# Nanobody design against a Nocardia Cro/C1-type HTH domain

Target, a Cro/C1-type HTH DNA-binding domain-containing protein from Nocardia (possibly one domain of it): MVLRMDHLDEMVAKRVQHVLAKRGVALNDLVKHTGMPAAVLRRRLAAQGSFTLCELARIAAFAGCRTAELIPQTGRR

Starting nanobody (VHH), numbered sequentially along the chain: QVQLVESGGGLVQPGGSLRLSCVASGFTVSSSAMNWFRQAPGKEREFVAGVIAGSDITYYADSVKGRFTVSRDDAKNTVYLQMNSLKPEDTGVYYCKRDRFRSPFGLWGQGTQVTVSS

This is the structural model for those sequences.
């Protein structure tokens, strides 16, 4: 399966949204702890630009999950 | 006392619409992640839609995107789930859940039955 870059951004954004919603992470707290301005974070969550690996790692660390949970997986097992 | 009470479920034909309400007591809905789940008989509860805490950002499961809309009325301390173009596979008990950061247990409502039958 061949993924376009904007489709990958959508898959990542959905995973981040899911973690934030399911774990009850408040957006303002995420802004403070990741250093991402609110406007930038909202654009990333709308798939209007790609999260960097560093940004995903900071989100995962704060939310208490592994960075790999935020990245679409194409592996087996 | 903290609780969630769902209402608005019922029997509806395929293609119909329902609006579910989740009234919260003991906390402000805008300050918490508010999520809708559903459970068909014999199946696990599955995520349907939600609102990220401290924001107006909504998120939907792929199976309901474009058909369901979650919204929040802060004055009534209520979260809604507008369900349009209902299908038989949408049948189940719909639950409202509050999720809080670093809490291992969310607060669940009692659920409201939605039945879509042809």
């Amino acid at each position: 399966m061949v993924l376009r870059m904007d489709h990958l951004d959508e898959m990542v954004a959905k995973r981040v949204q899911h973690v934030l919603a399911k774990r009850g992470v408040a957006l303002n707290d995420l802004v403070k702890h990741t250093g991402m301005p609110a406007a930038v974070l909202r654009r990333r969550l709308a798939a209007q630009g790609s999260f960097t690996l560093c940004e995903l790692a900071r989100i995962a660390a704060f939310a208490g999950c592994r960075t790999a949970e935020l990245i679409p997986q194409t592996g087996r097992r | 006392q903290v609780q969630l009470v769902e209402s608005g479920g019922g029997l509806v034909q395929p293609g119909g619409s329902l609006r579910l309400s989740c009234v919260a007591s003991g906390f402000t809905v805008s300050s918490s992640a508010m999520n809708w789940f559903r459970q068909a008989p014999g199946k696990e509860r599955e995520f349907v839609a939600g609102v990220i805490a401290g924001s107006d950002i909504t998120y939907y499961a792929d199976s309901v995107k474009g058909r369901f809309t979650v919204s929040r009325d802060d004055a009534k301390n209520t979260v809604y789930l507008q369900m349009n173009s209902l299908k038989p596979e949408d049948t189940g008990v719909y639950y409202c859940k509050r999720d809080r950061f670093r809490s291992p247990f969310g607060l669940w409502g009692q659920g409201t039955q939605v039945t879509v039958s042809s």

All structures and binding outcomes here are computational predictions, and none comes from an assay.

Mutant 1. The first change was F to L at position 101, in the nanobody's CDR3. F101 lay against target V25, F62 and A63 and made backbone hydrogen bonds with target R23 and G24. Predicted affinity fell relative to the starting design, which remained the incumbent. The mutant could not be placed reliably. Leucine is also hydrophobic, but may cover this patch less well than a flat ring.

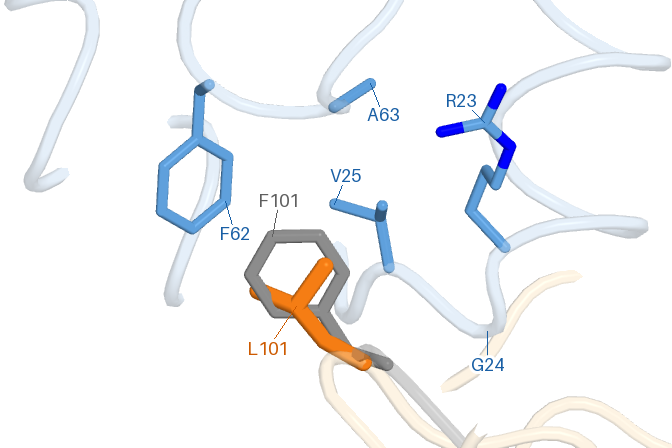
F to L at position 101 near target V25, F62 and A63, with the old side chain gray, the new one orange and target residues blue. Each close-up shows one of several predicted models, with close polar atoms joined by dashes; the discussion ignores those that don't recur across predictions.

Mutant 2. CDR2 was changed from Y to R at position 59, where the tyrosine rested on K14, Q17 and H18 of a target helix. The result was a predicted loss, with no dependable pose. Arginine may have brought an unwelcome positive charge close to target K14.

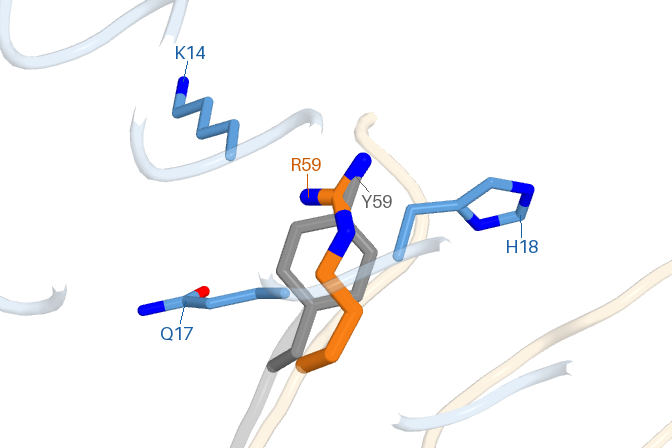
Y to R at position 59, beside target K14, Q17 and H18.

Mutant 3. Two CDR3 changes came together, F to Y at position 101 and R to S at position 102. F101 covered target V25, F62 and A63, while R102 only grazed target R23 and F62. This mutant was expected to be a weaker binder, and its placement was uncertain. A hydroxyl may suit the nonpolar patch poorly, but the effects of the two changes could not be separated.

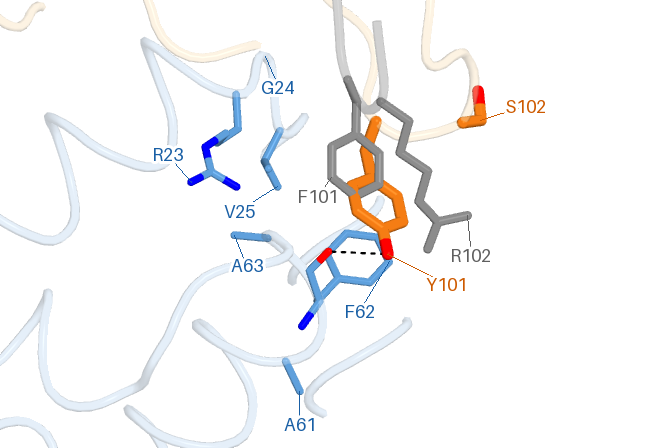
F to Y at position 101 and R to S at position 102, with target R23, V25, F62 and A63.

Mutant 4. The next change was N to Y at position 35, in CDR1. The asparagine formed a hydrogen bond to the backbone of target A21. Predicted affinity dropped sharply, and no reliable arrangement emerged. Tyrosine is probably too long to reproduce that short polar link.

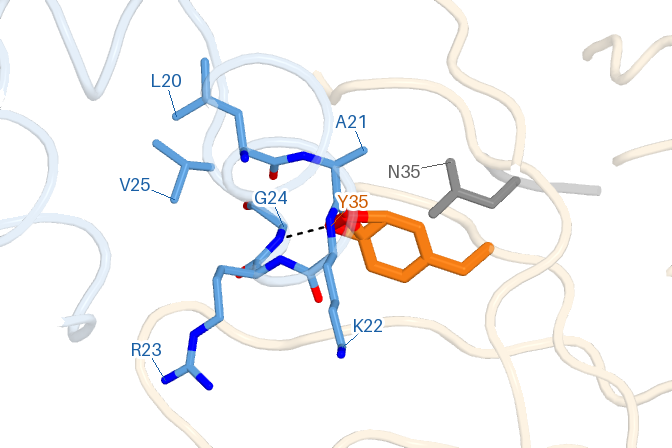
N to Y at position 35, near target L20, A21 and K22.

Mutant 5. CDR3 was changed from F to S at position 101, removing the ring that met target V25, F62 and A63. A large predicted loss followed, and the binding mode was unresolved. Serine offers almost no nonpolar surface, which may explain why it fared worse than leucine.

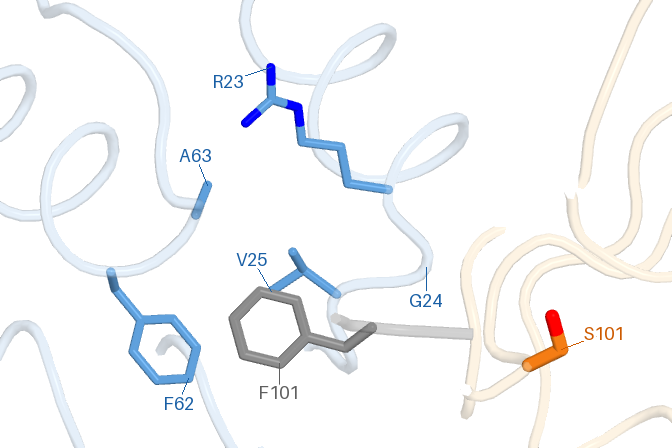
F to S at position 101, laid onto the earlier design's pose, with target V25, F62 and A63.

Mutant 6. In CDR2, the change was I to Q at position 52. The isoleucine nestled against target Q17, L20 and A21. Glutamine was predicted to destabilize the complex greatly, and gave no trustworthy pose. Its amide would probably give up water here without finding hydrogen-bond partners in return.

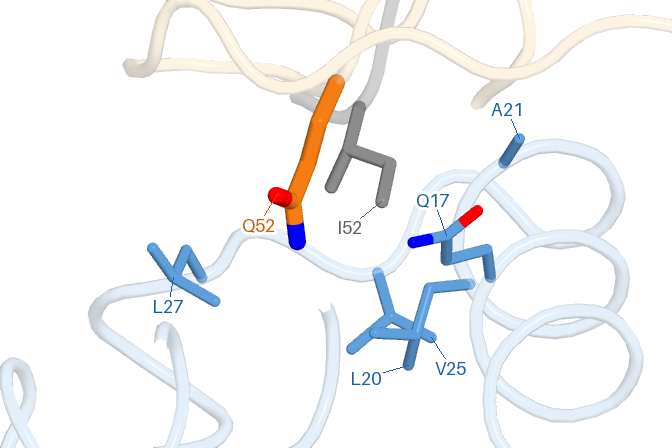
I to Q at position 52, laid onto the earlier design's pose, with target Q17, L20 and A21.

Mutant 7. CDR3 was changed from D to E at position 99, where the aspartate sat against target K22. Predicted affinity rose, and this mutant became the incumbent. E99 still touched K22, but the loop's other contacts shifted. Binder R102 gained a backbone hydrogen bond with target R23 and contact with target A63 and G64, while binder F101 lost its bond to target G24 and its contact with A63. The longer acid may have let the loop settle more favorably.

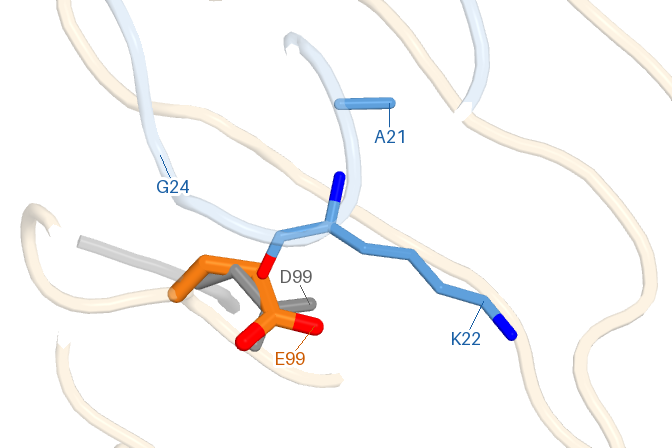
D to E at position 99, near target A21, K22 and G24.

Mutant 8. With E99 carried forward, CDR1 was changed from N to L at position 35, the residue hydrogen-bonded to the backbone of target A21. The mutant was expected to be a much weaker binder and had no credible pose. Leucine is close to asparagine in size but has no polar group, suggesting that the hydrogen bond itself mattered.

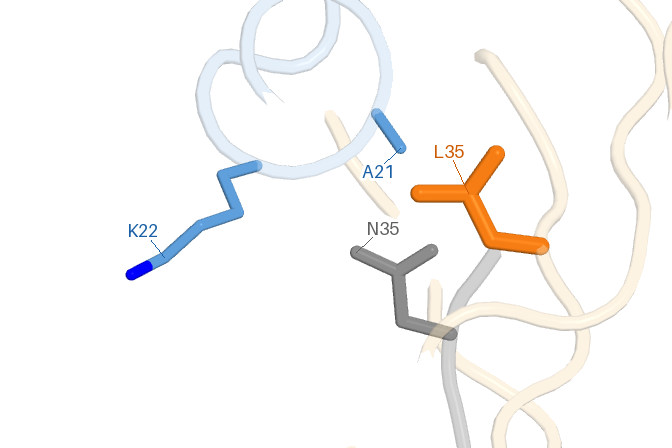
N to L at position 35, beside target A21 and K22.

Mutant 9. The change was A to G at position 53, in CDR2. The alanine touched target A26 and shared a backbone hydrogen bond with target L27. Predicted affinity decreased steeply, leaving the pose in doubt. Glycine lacks the methyl group and may also have loosened the backbone that made the bond.

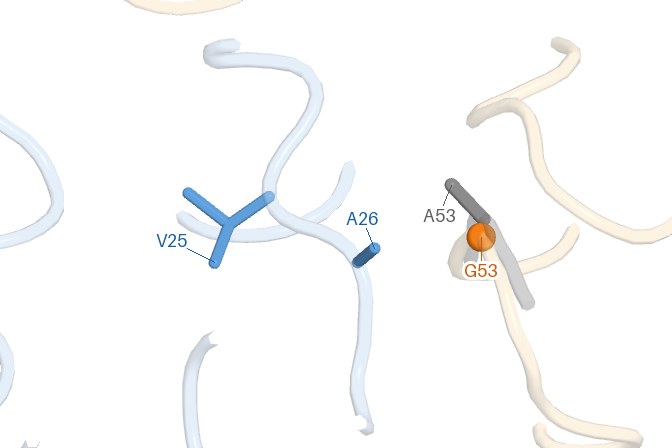
A to G at position 53, near target V25 and A26.

Mutant 10. This mutant combined I to A at position 52 with R to Y at position 100. Binder I52 lay on target Q17, L20 and A21, whereas R100, in CDR3, merely brushed target R23 and G24. Together the changes gave a large predicted loss and no reliable placement. A gap left by the smaller alanine is a plausible cause, though neither change was tested alone.

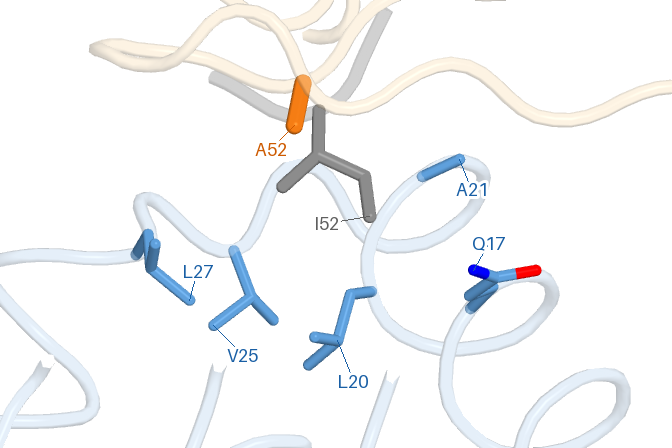
I to A at position 52, laid onto the earlier design's pose, with target Q17, L20 and A21.

Mutant 11. The changes were Y to F at position 59 and F to H at position 101. In the incumbent, Y59 touched target Q17 and H18 and hydrogen-bonded to the latter, while F101 met target V25 and F62. Predicted affinity fell. Both new rings kept the packing, and H101 added a hydrogen bond to the backbone of target F62, but F59 made none to H18. Binder F47 lost contact with target K22, and binder R102 with target R23 and A63. These losses may have outweighed the new bond, with each change's share unknown.

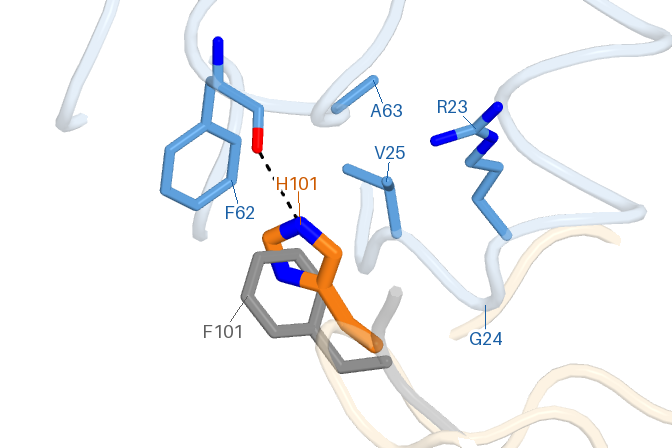
F to H at position 101, with target V25, F62 and A63.

Mutant 12. CDR1 was changed from A to V at position 33, where the alanine now lay against target G24. The change was predicted to destabilize the complex, and the pose was uncertain. A branched side chain may not fit so close to the target's loop backbone.

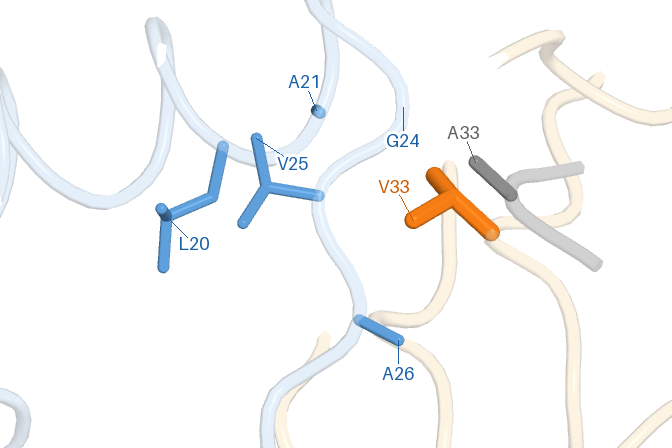
A to V at position 33, near target A21, G24 and V25.

Mutant 13. In CDR2, the change was G to Y at position 54, a residue that had only marginal contact with target L27. The outcome was a predicted loss. The tyrosine did reach target A26 and N28, so the contacts do not explain the result. The loop may prefer a backbone shape that glycine adopts more easily.

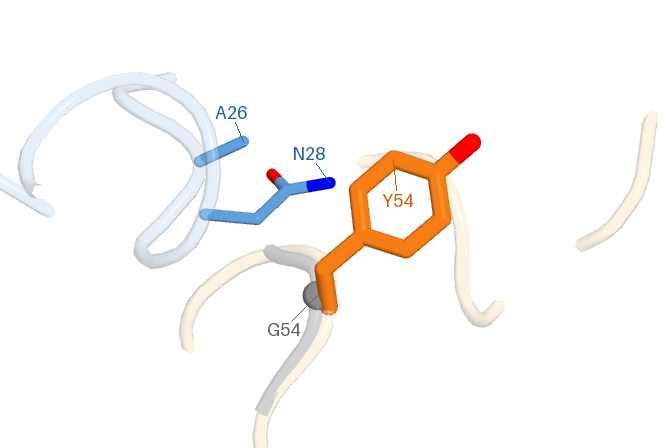
G to Y at position 54, beside target A26 and N28.

Mutant 14. CDR2 was changed from I to D at position 57, where the isoleucine leaned on target L27. Predicted affinity fell a long way, and the mutant could not be positioned with confidence. A charged carboxylate is probably a poor partner for that leucine.

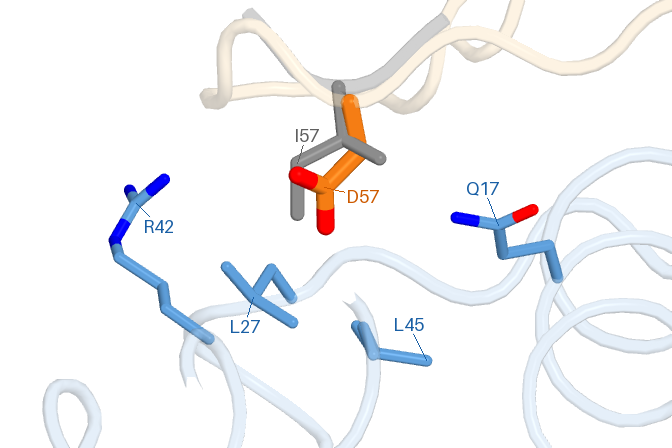
I to D at position 57, laid onto the earlier design's pose, with target L27, R42 and L45.

Mutant 15. The change of F to L at position 101 was repeated, now alongside binder E99, with F101 touching target V25 and F62. The mutant was expected to be a weaker binder than the incumbent and again lacked a dependable pose. The preference for the ring apparently survived the shift in CDR3 contacts.

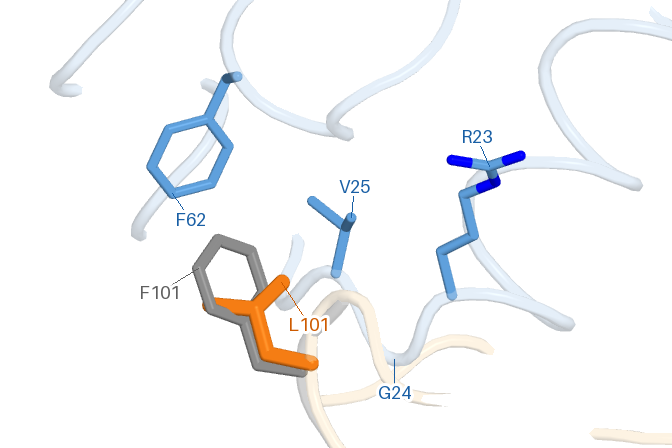
F to L at position 101, near target G24, V25 and F62.

Mutant 16. The change was I to H at position 52, in contact with target Q17, L20 and A21. There was a large decrease in predicted affinity, with no clear binding mode. Histidine is polar and flat, and its result, like glutamine's, suggested a site suited to an aliphatic side chain.

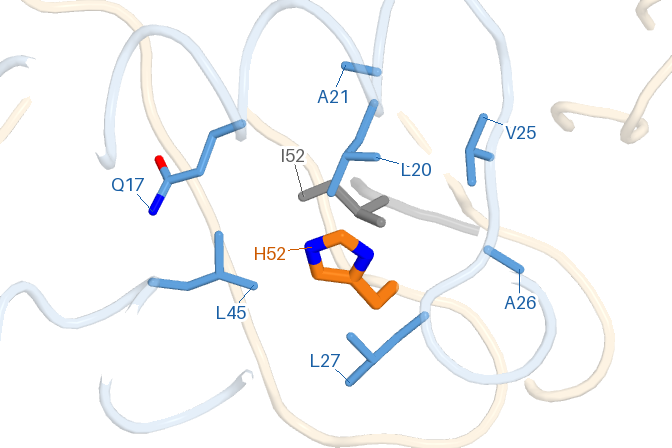
H in place of I at position 52, with target Q17, L20, A21 and L27.

Mutant 17. This mutant paired A to L at position 53 with F to P at position 105. Binder A53 touched target A26 and bonded to the backbone of target L27, while F105, in CDR3, had no consistent target contact. The pair gave a predicted gain and became the incumbent. L53 kept the alanine's interactions, and P105 made no steady contact either. Binder F47 gained contact with target H18, binder F101 regained target A63, and binder R102 moved from target R23, A63 and G64 to F62. Leucine may cover A26 better, or proline may shape CDR3, but neither change can be credited alone.

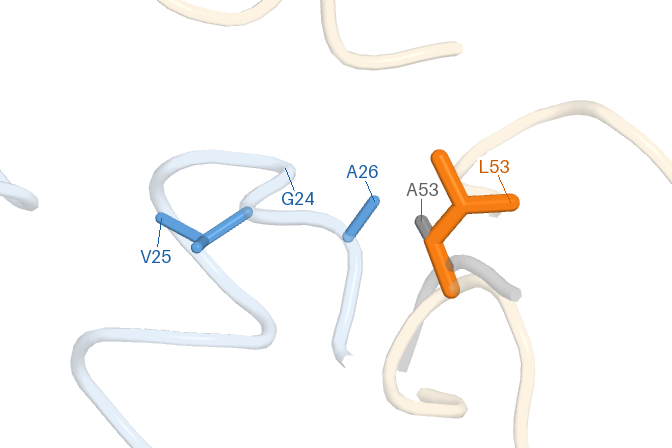
A to L at position 53, near target G24, V25 and A26.

Mutant 18. With L53, E99 and P105 in place, CDR2 was changed from Y to T at position 59. The tyrosine lay across target K14, Q17 and H18 and hydrogen-bonded to H18. Predicted affinity increased greatly, making this mutant the incumbent. T59 touched and hydrogen-bonded to both target Q17 and H18, and binder Y60 gained a backbone hydrogen bond to H18. The shorter side chain probably let the strand approach the helix more closely while still offering a hydroxyl.

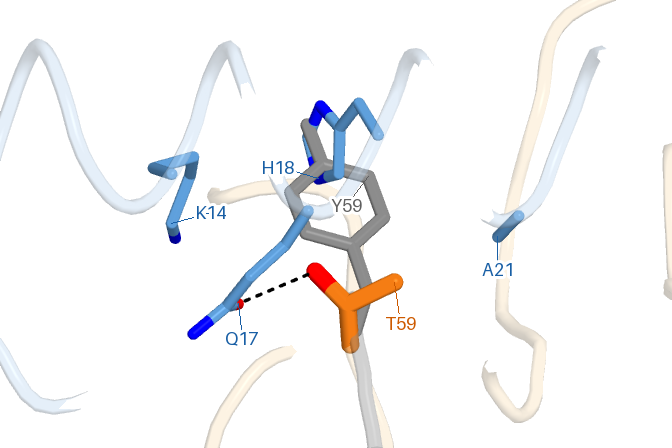
Y to T at position 59, with target K14, Q17, H18 and A21.

Mutant 19. CDR3 was changed from R to L at position 102. The arginine now rested on target F62 and hydrogen-bonded to the backbone of target A61 and F62. The change was predicted to destabilize the complex severely. L102 touched target D29 and F62 but made no such bonds. Binder D56 also lost its salt bridge with target R42, while binder I57 gained contact with target L45. The added nonpolar contact apparently could not replace the polar links.

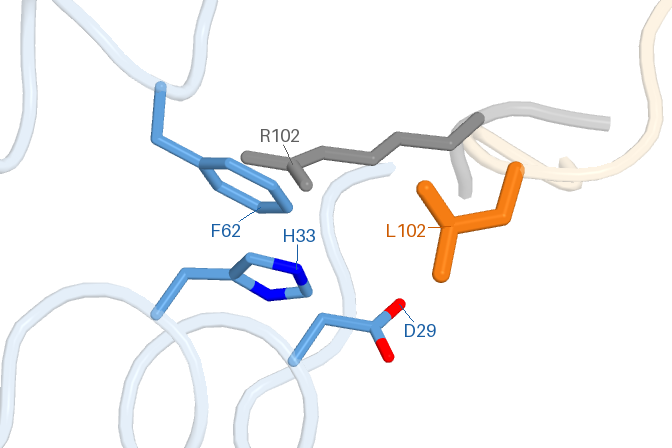
R to L at position 102, with the old binder laid onto the new pose, near target D29, H33 and F62.

The best design overall was mutant 18, carrying A to L at position 53, Y to T at position 59, D to E at position 99 and F to P at position 105. It was expected to be a much stronger binder than the starting design, and its interface was modelled with confidence.

Final sequence: QVQLVESGGGLVQPGGSLRLSCVASGFTVSSSAMNWFRQAPGKEREFVAGVILGSDITTYADSVKGRFTVSRDDAKNTVYLQMNSLKPEDTGVYYCKRERFRSPPGLWGQGTQVTVSS

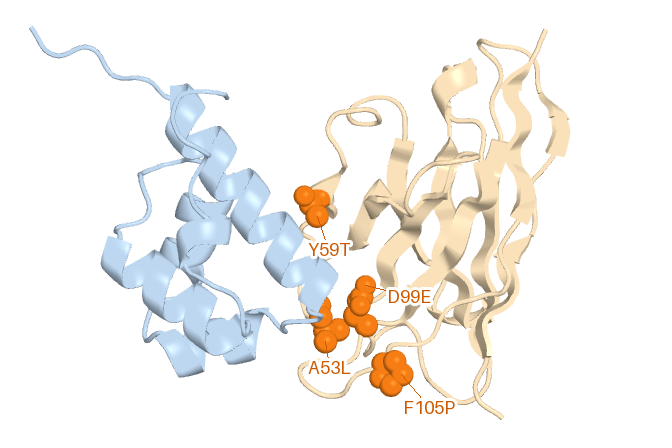
The final complex, with the target pale blue, the binder pale orange and the side chains that differ from the start as orange spheres.

Along the target helix spanning K14 to R23, the predictions favored compact polar groups on the binder: T59 for target Q17 and H18, and N35 for the backbone of target A21. They preferred glutamate to aspartate at binder position 99, beside target K22. The final model also held salt bridges from binder D62 to target K14 and from binder D56 to target R42, although neither acid was varied.

Around target L20 and the loop leading to L27, the predictions favored aliphatic side chains: isoleucine at binder positions 52 and 57, a small alanine at 33, and leucine at 53, which was tested only together with proline at 105. At target V25, F62 and A63, they favored phenylalanine at binder position 101, with R102 bonding to the backbone of target A61 and F62.

The predictions argued against polar or charged replacements at binder positions 52 and 57, smaller side chains at 101, glycine at 53, extra bulk at 33 and 54, arginine at 59, and loss of the hydrogen-bonding groups at 35 and 102.